# An antibody against a bacterial Hsp90 activator homologue

At the centre of this site, a lysine projected from a target helix toward the antibody's heavy chain, offering both a positive charge and a long hydrocarbon stem. It belongs to a bacterial Activator of Hsp90 ATPase homologue 1/2-like C-terminal domain-containing protein. Every structure and binding effect described here was computed, not measured.

Target sequence: MPSHALRHVVNITGDAAKVHGALTTLEGLKGWTMAEVSGKGGVGSQWTLKYPSGPTFVWEVTAQDDHKVAWKCASGPGDSAGTTVTFDLGKTPHGRVQIAFSHAGWPHQQGNFDKCNALWGMMLHHLRSYVEKGKVAPAYS

Starting antibody Fv: VH: QVQLVQSGAEVKKPGASVKVSCKAFGYNIFFTLIHWVRQAPGQGLEWVGWIGNASGLTNYAQKFQGRVTMTRDTSISTAYMELSRLRSDDTAVYYCAREIFGDGYFDIWGQGTMVTVSS VL: DIQMTQSPSSVSASVGDRVTIACRASESVYSKLNWYQQRPGKAPQLLIYAASNLQSGVPSRFSGSGSGTDFTLTINSLQPEDFATYYCQQYFSAYLTFGGGTKLEIK

Predicted starting complex, target first:
């Protein structure tokens, strides 16, 4: 069965531990995802991201080490359940943190694929702003 | 009360353009889409396209490519549909409708805007 | 585009009757099929989403079934307010399409 992936690359000026914390802690996720976030973190746990007047996603943490954070969608709108998100952390030649992002395992490119592609671009911009400038993206309600 | 309120009826000549507005009340529009659906007198429903409020991404039915432009202004919770080079068979009621991001169905509809194209 | 064919185009029925409306897609839309009700002079309203899920506030006499290409809307014990036009709509494709509608008239 073919699967499809959307991909983004974002470069962040800052401490790799701060980027990693943004992806792996409740305070971090509240800082950039624009969602009402609940969960404890750690492999095997679930993050619930609820967007007021919007969708709810439940992400299971499947990998979490110094260079990789990965989630599997346990529940979400449309075709998103069963898809996987990966944040691969590296460095640029000038020492910035590079995140190679993917959201993969889509059964089709119909429906939500393009919508999520655009949304992830925006959300990763918020991640960069949170790490570089401490700016918290508010939950919309 | 959650609702979508559309601009008033329009009468246009062939070749002109029309811009219909759709203002959202009672909810945060950011993680929603606005679809536009039209209905010619005595006819069924026809999907025109959608705009994603967060990203501004649009998707138009092939029939309307090159003639329709959808925009939004999130600061006033308003979406717009502009249809150009109007012809008589564009006469219809134009509805806006909300999709909560990813759900695929339209749970809230505007009241409709009649656009009449006649010489 | 995926063609959606509804049948019948109209049906006459009495209060209390059971009415069944069919919708057929020209190719599989899986379960990505919605049903809307439109009363005369009003905007459409969502009845059923994702083939079989009843929208909040919709009476339980409405039900939807089917998957793939063949779908059915059923109204049990027809009420006076159910005289309207019903549309199916697929959202599997990037280009959404509606069926031609089924007008339900009082007999």
């Amino acid at each position: 069965m073919p699967s499809h992936a959307l991909r983004h690359v974002v470069n962040i000026t800052g401490d790799a531990a701060k980027v990693h914390g943004a992806l792996t802690t409740l305070e971090g996720l509240k800082g950039w995802t624009m969602a009402e976030v609940s969960g404890k973190g750690g492999v095997g746990s679930q993050w619930t991201l609820k967007y007021p007047s919007g969708p709810t996603f439940v992400w299971e943490v499947t990998a979490q080490d110094d260079h990789k954070v990965a989630w599997k969608c346990a529940s979400g709108p449309g075709d998103s359940a069963g898809t996987t998100v990966t944040f691969d952390l590296g460095k640029t030649p000038h020492g910035r943190v590079q995140i190679a992002f993917s959201h993969a395992g889509w059964p089709h490119q119909q429906g939500n694929f393009d919508k999520c592609n655009a949304l992830w671009g925006m959300m990763l911009h918020h991640l960069r702003s949170y790490v570089e400038k401490g700016k918290v993206a508010p939950a919309y309600s | 009360q959650v609702q979508l309120v559309q601009s008033g009826a329009e009468v246009k000549k062939p070749g002109a353009s029309v811009k219909v507005s759709c203002k959202a009340f009672g909810y945060n529009i950011f993680f929603t889409l606005i679809h536009w659906v039209r209905q010619a007198p005595g006819q069924g429903l026809e999907w025109v396209g959608w705009i994603g409020n967060a990203s501004g991404l649009t998707n138009y039915a092939q029939k309307f490519q090159g003639r329709v432009t959808m925009t939004r202004d999130t600061s006033i919770s308003t979406a717009y549909m502009e249809l150009s080079r109007l012809r008589s068979d564009d006469t219809a009621v134009y509805y806006c409708a909300r999709e909560i991001f990813g759900d695929g169905y339209f749970d809230i509809w505007g009241q409709g805007t009649m656009v009449t194209v006649s010489s | 585009d995926i063609q959606m064919t509804q049948s019948p185009s109209s049906v006459s029925a009495s209060v209390g009757d059971r009415v069944t409306i069919a919708c057929r897609a020209s190719e599989s839309v899986y379960s990505k099929l919605n049903w809307y009700q439109q009363r005369p002079g009003k905007a459409p309203q969502l009845l059923i989403y994702a083939a079989s899920n009843l929208q909040s506030g919709v009476p339980s006499r409405f039900s939807g079934s089917g998957s793939g290409t063949d779908f059915t809307l059923t109204i049990n014990s027809l009420q006076p307010e159910d005289f309207a036009t019903y549309y199916c709509q697929q959202y599997f494709s990037a280009y959404l399409t509606f069926g031609g509608g089924t007008k339900l008239e009082i007999k």

Numbering runs sequentially along each chain rather than following an antibody scheme. In the starting model, the lysine, target K115, formed a salt bridge with heavy-chain E99 and lay against heavy-chain L33, W50 and F101. CDR-H1 covered a methionine-rich patch, while the light chain met polar loops. Each variant was compared with the current lead, initially this starting design.

## CDR-H1 and the light-chain rim

Heavy-chain F30L left predicted affinity about the same and was not kept. The phenylalanine in CDR-H1 had touched target M34, M122 and Y140, and the smaller leucine lost M122. Elsewhere, the heavy-chain N28 backbone gained a hydrogen bond to target S53, and light-chain F92 reached target Q110. An aromatic ring appeared dispensable here.

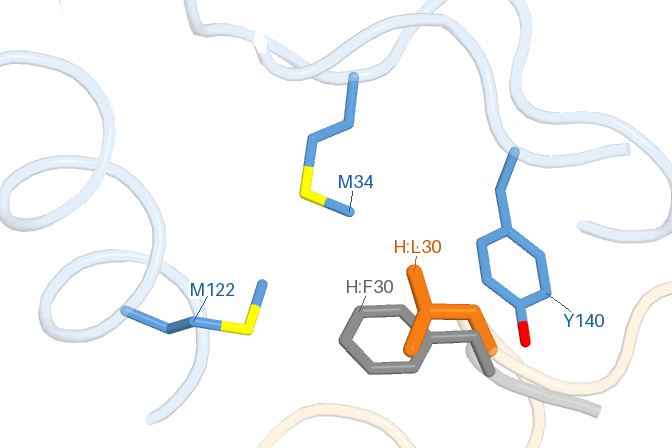
Heavy-chain F30L beside target M34, M122 and Y140, with the old side chain gray, the new one orange and target residues blue. Dashes in these pictures mark polar contacts in a single prediction; only those that persist from model to model count as bonds in the text.

With heavy-chain L33W, predicted affinity fell sharply. Leucine had rested against target K115, whereas the variant could not be placed reliably on the target. The bulky indole may have crowded the lysine's surroundings.

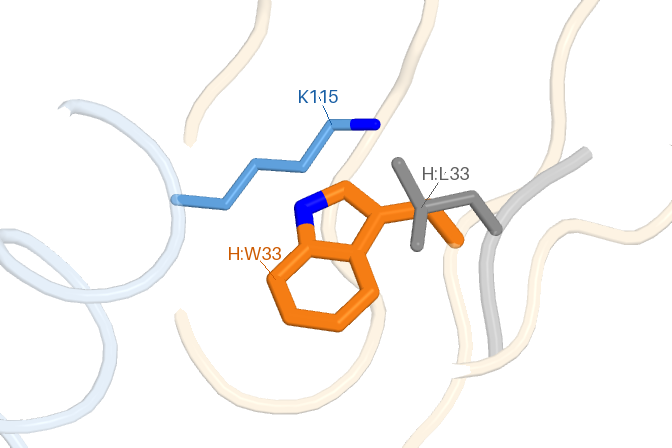
Heavy-chain L33W beside target K115.

Light-chain F92Y made little difference to predicted affinity, and the current lead stood. Either ring at this CDR-L3 position lay against target H108, so the added hydroxyl offered no evident benefit.

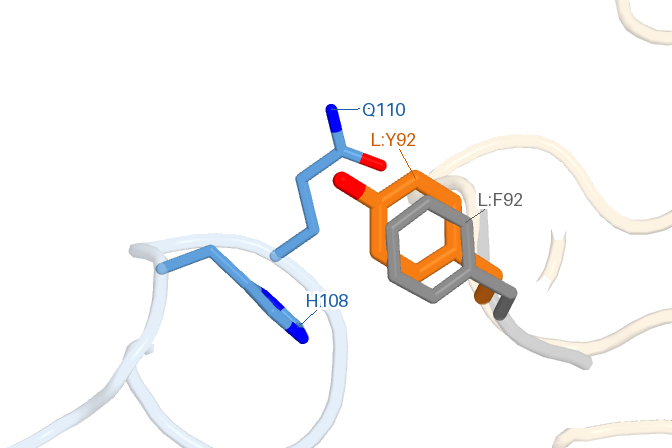
Light-chain F92Y with target H108 and Q110.

## The heavy-chain loops over the helix

Heavy-chain Y27R/F30Y/E99N/F101N lowered predicted affinity greatly and left the binding geometry uncertain. In CDR-H1, Y27 had touched target S53, and F30 the methionine patch. In CDR-H3, E99 had paired with target K115, and F101 had contacted target P55, K115, C116 and L119. Losing both the charge and the ring from CDR-H3 is a plausible cause, but this variant could not separate the mutations' effects.

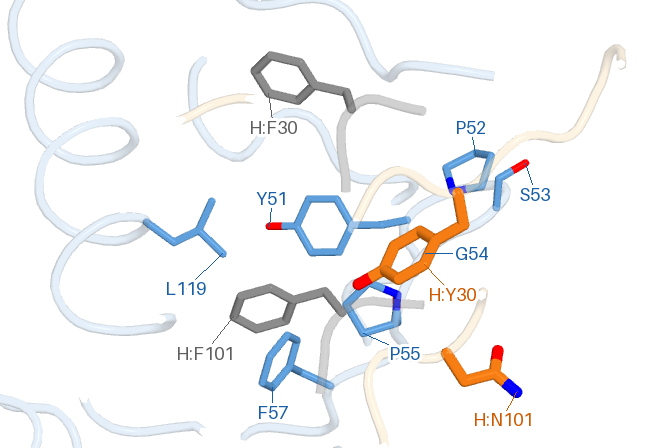
Heavy-chain F101N and F30Y, laid onto the earlier design's pose, with target Y51, P52, S53, G54, P55, F57 and L119.

After heavy-chain F31H, predicted affinity fell steeply. This CDR-H1 phenylalanine had nestled among target M34, Y51, L119 and M122, and no dependable model of the histidine complex emerged. A smaller, more polar ring probably suited these hydrophobic neighbours poorly, since burying its nitrogens without hydrogen-bond partners is costly.

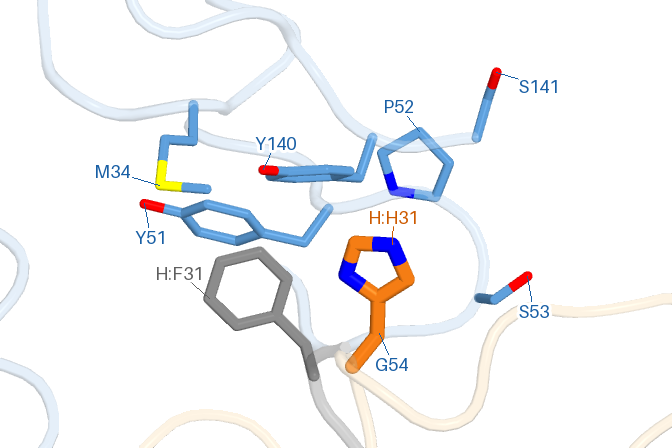
Heavy-chain F31H, laid onto the earlier design's pose, with target M34, Y51, P52, S53, G54, Y140 and S141.

Heavy-chain L57Y raised predicted affinity, and the variant became the current lead. Leucine in CDR-H2 had touched target D114 and A118, while tyrosine retained only A118. Meanwhile, heavy-chain F31 exchanged target M122 for M123, and light-chain F92 gained contact with target Q110 and a backbone-to-backbone hydrogen bond with target G111. The tyrosine's own contacts did not explain the rise, which may have reflected a small shift in how the antibody sat.

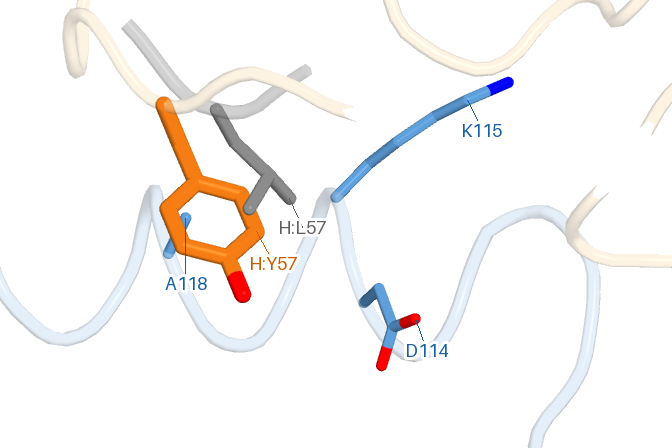
Heavy-chain L57Y with target D114, K115 and A118.

With heavy-chain N28Y/F30L/A54W/G102Y, predicted affinity fell far below that of the current lead, and the complex could not be modelled with confidence. Beforehand, N28 had only grazed target S53, Y140 and S141, and A54 had grazed target L119 and M122. F30 had covered the methionine patch, and the G102 backbone had hydrogen-bonded to target N112. Since F30L alone had been tolerated earlier, crowding by one or more of the new aromatic rings seemed the likelier cause.

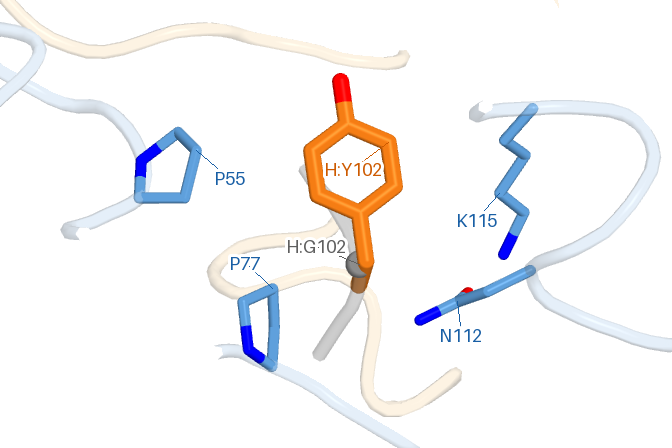
Heavy-chain G102Y, laid onto the earlier design's pose, with target P55, P77, N112 and K115.

## CDR-L3, CDR-H3 and the target's loops

Light-chain A94N produced a large rise in predicted affinity and was carried forward. Alanine had hydrogen-bonded to target Q110 through its backbone alone. Asparagine kept that bond, leaned against Q110 and added hydrogen bonds to the backbone of target Q109 and G111. Its short amide apparently matched the exposed peptide groups of this loop.

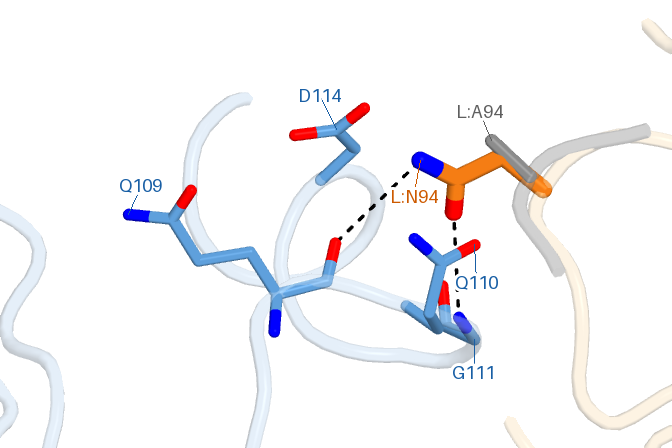
Light-chain A94N with target Q109, Q110, G111 and D114.

Heavy-chain G102P sent predicted affinity sharply down. Proline touched target P55, P77 and G78, but glycine's backbone hydrogen bond to target N112 disappeared. CDR-H1 contacts shifted too: heavy-chain F30 gained target L119 and M123, F31 traded target M34 and M123 for P55, and Y27 left target S53. Proline lacks a backbone NH and restricts loop shape, which probably cost more than its new contacts returned.

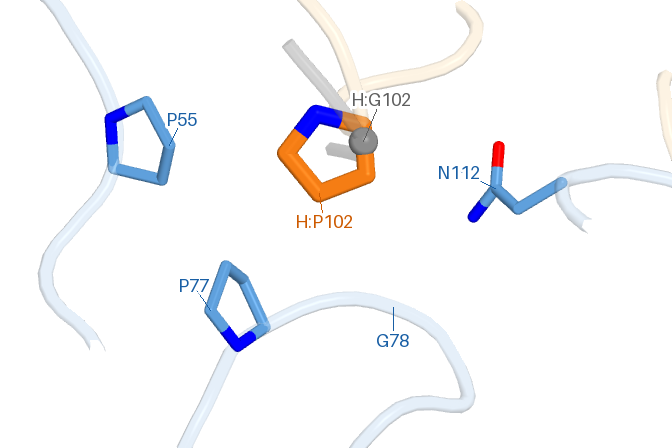
Heavy-chain G102P with target P55, P77, G78 and N112.

Under light-chain N94M, predicted affinity fell a long way. Methionine preserved only the backbone hydrogen bond to target Q110, much as alanine had, and heavy-chain I100 lost contact with target P55. This supported the inference that asparagine's advantage came from its amide rather than from added bulk.

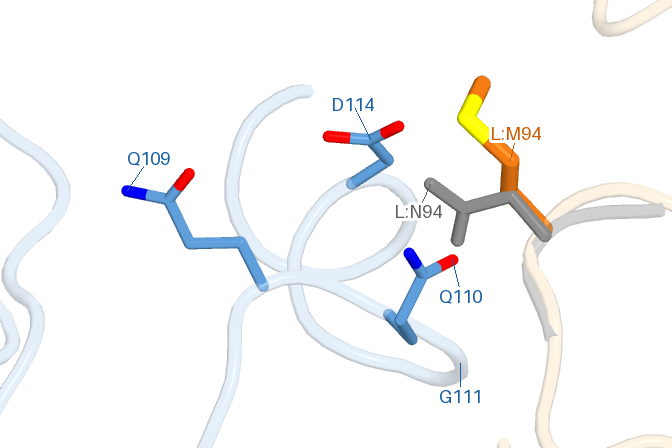
Light-chain N94M with target Q109, Q110, G111 and D114.

Heavy-chain F30L/D103Y/G104N together with light-chain Y91F raised predicted affinity, and all four mutations entered the current lead. In the heavy chain, L30 kept target M34 but lost M122. Y103 lay against target P55 and P77, where aspartate had merely brushed P77, and N104 hydrogen-bonded to target N112 and K115, where glycine had made no lasting contact. Light-chain position 91 gave up a faint contact with target G111.

Elsewhere, hydrogen bonds appeared from the heavy-chain N28 backbone to target S53, from light-chain K32 to target H108, and from light-chain N94 to target D114. The one between light-chain F92 and target G111 was lost. Fuller engagement of CDR-H3 could explain the rise, although no single mutation could be credited.

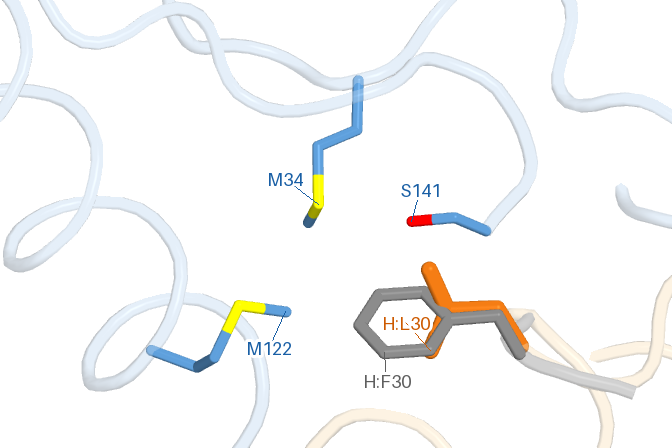
Heavy-chain F30L with target M34, M122 and S141.

## The lysine's neighbours and the CDR-H1 edge

Heavy-chain E99Q caused a steep fall in predicted affinity. Glutamate had formed the salt bridge to target K115, and the glutamine variant yielded no trustworthy binding geometry. Because the two side chains are nearly the same size, the result pointed to the lost charge.

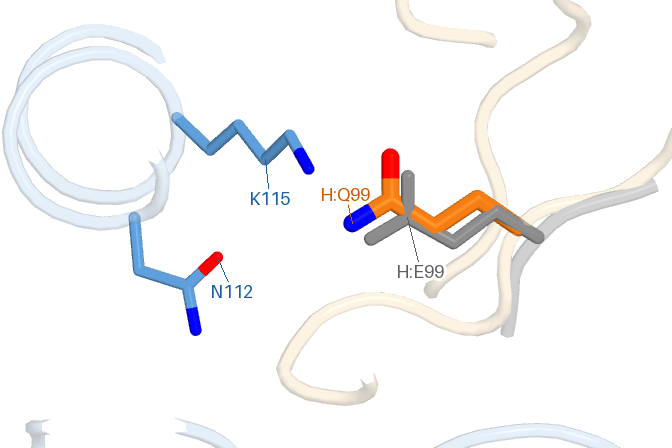
Heavy-chain E99Q, laid onto the earlier design's pose, with target N112 and K115.

With heavy-chain N28S, predicted affinity held roughly steady, so asparagine stayed. The side-chain contact moved from target Y140 to P52, while the hydrogen bond to target S53 survived. That bond used the antibody's backbone, which may explain the tolerance.

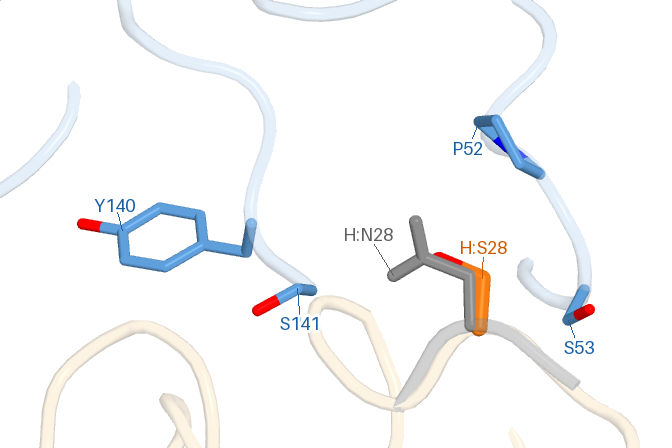
Heavy-chain N28S with target P52, S53, Y140 and S141.

Heavy-chain L33E left predicted affinity essentially unchanged and was not adopted. Glutamate kept leucine's contact with target K115 and added a salt bridge to it. However, hydrogen bonds from heavy-chain N104 to target K115 and from light-chain K32 to target H108 vanished. Those losses, or the cost of stripping water from another carboxylate, may have cancelled the gain.

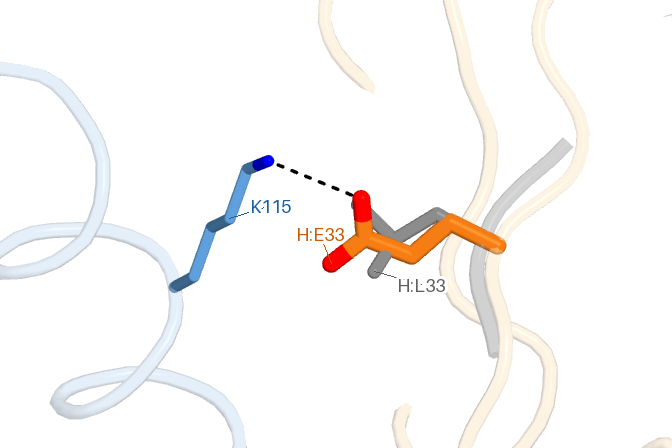
Heavy-chain L33E beside target K115.

## The whole interface

The best design carried heavy-chain F30L/L57Y/D103Y/G104N and light-chain Y91F/A94N. Its predicted affinity stood far above that of the start, and its interface was modelled with confidence.

Final antibody Fv: VH: QVQLVQSGAEVKKPGASVKVSCKAFGYNILFTLIHWVRQAPGQGLEWVGWIGNASGYTNYAQKFQGRVTMTRDTSISTAYMELSRLRSDDTAVYYCAREIFGYNYFDIWGQGTMVTVSS VL: DIQMTQSPSSVSASVGDRVTIACRASESVYSKLNWYQQRPGKAPQLLIYAASNLQSGVPSRFSGSGSGTDFTLTINSLQPEDFATYYCQQFFSNYLTFGGGTKLEIK

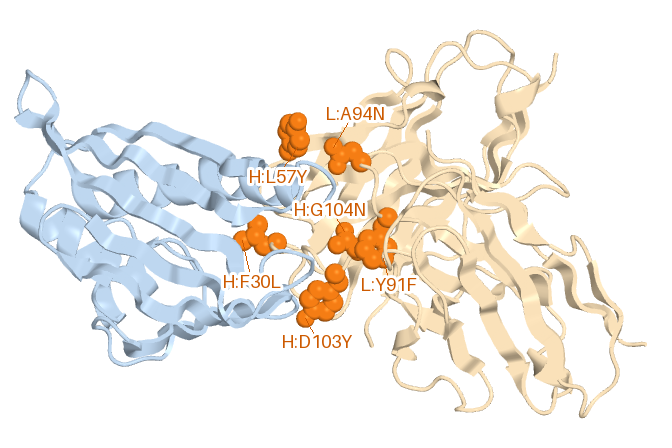
The final complex, with the target pale blue, the antibody pale orange and side chains that differ from the start as orange spheres.

The predictions favored a negative charge at heavy-chain 99 facing target K115, a hydrophobic ring at heavy-chain 31 against target M34, Y51 and L119, and a short amide at light-chain 94 beside the target's Q110 loop. They also favored glycine at heavy-chain 102 and tyrosine at heavy-chain 57. Heavy-chain Y103 and N104 were supported only as part of a group, and the ring of heavy-chain F101 looked central but was never tested alone.

Heavy-chain 28 and 30 and light-chain 92 tolerated conservative changes, and heavy-chain 33 accepted either leucine or glutamate. The changes to avoid, by these predictions, were neutralizing heavy-chain E99 or placing histidine at heavy-chain 31, tryptophan at heavy-chain 33, proline at heavy-chain 102 or methionine at light-chain 94.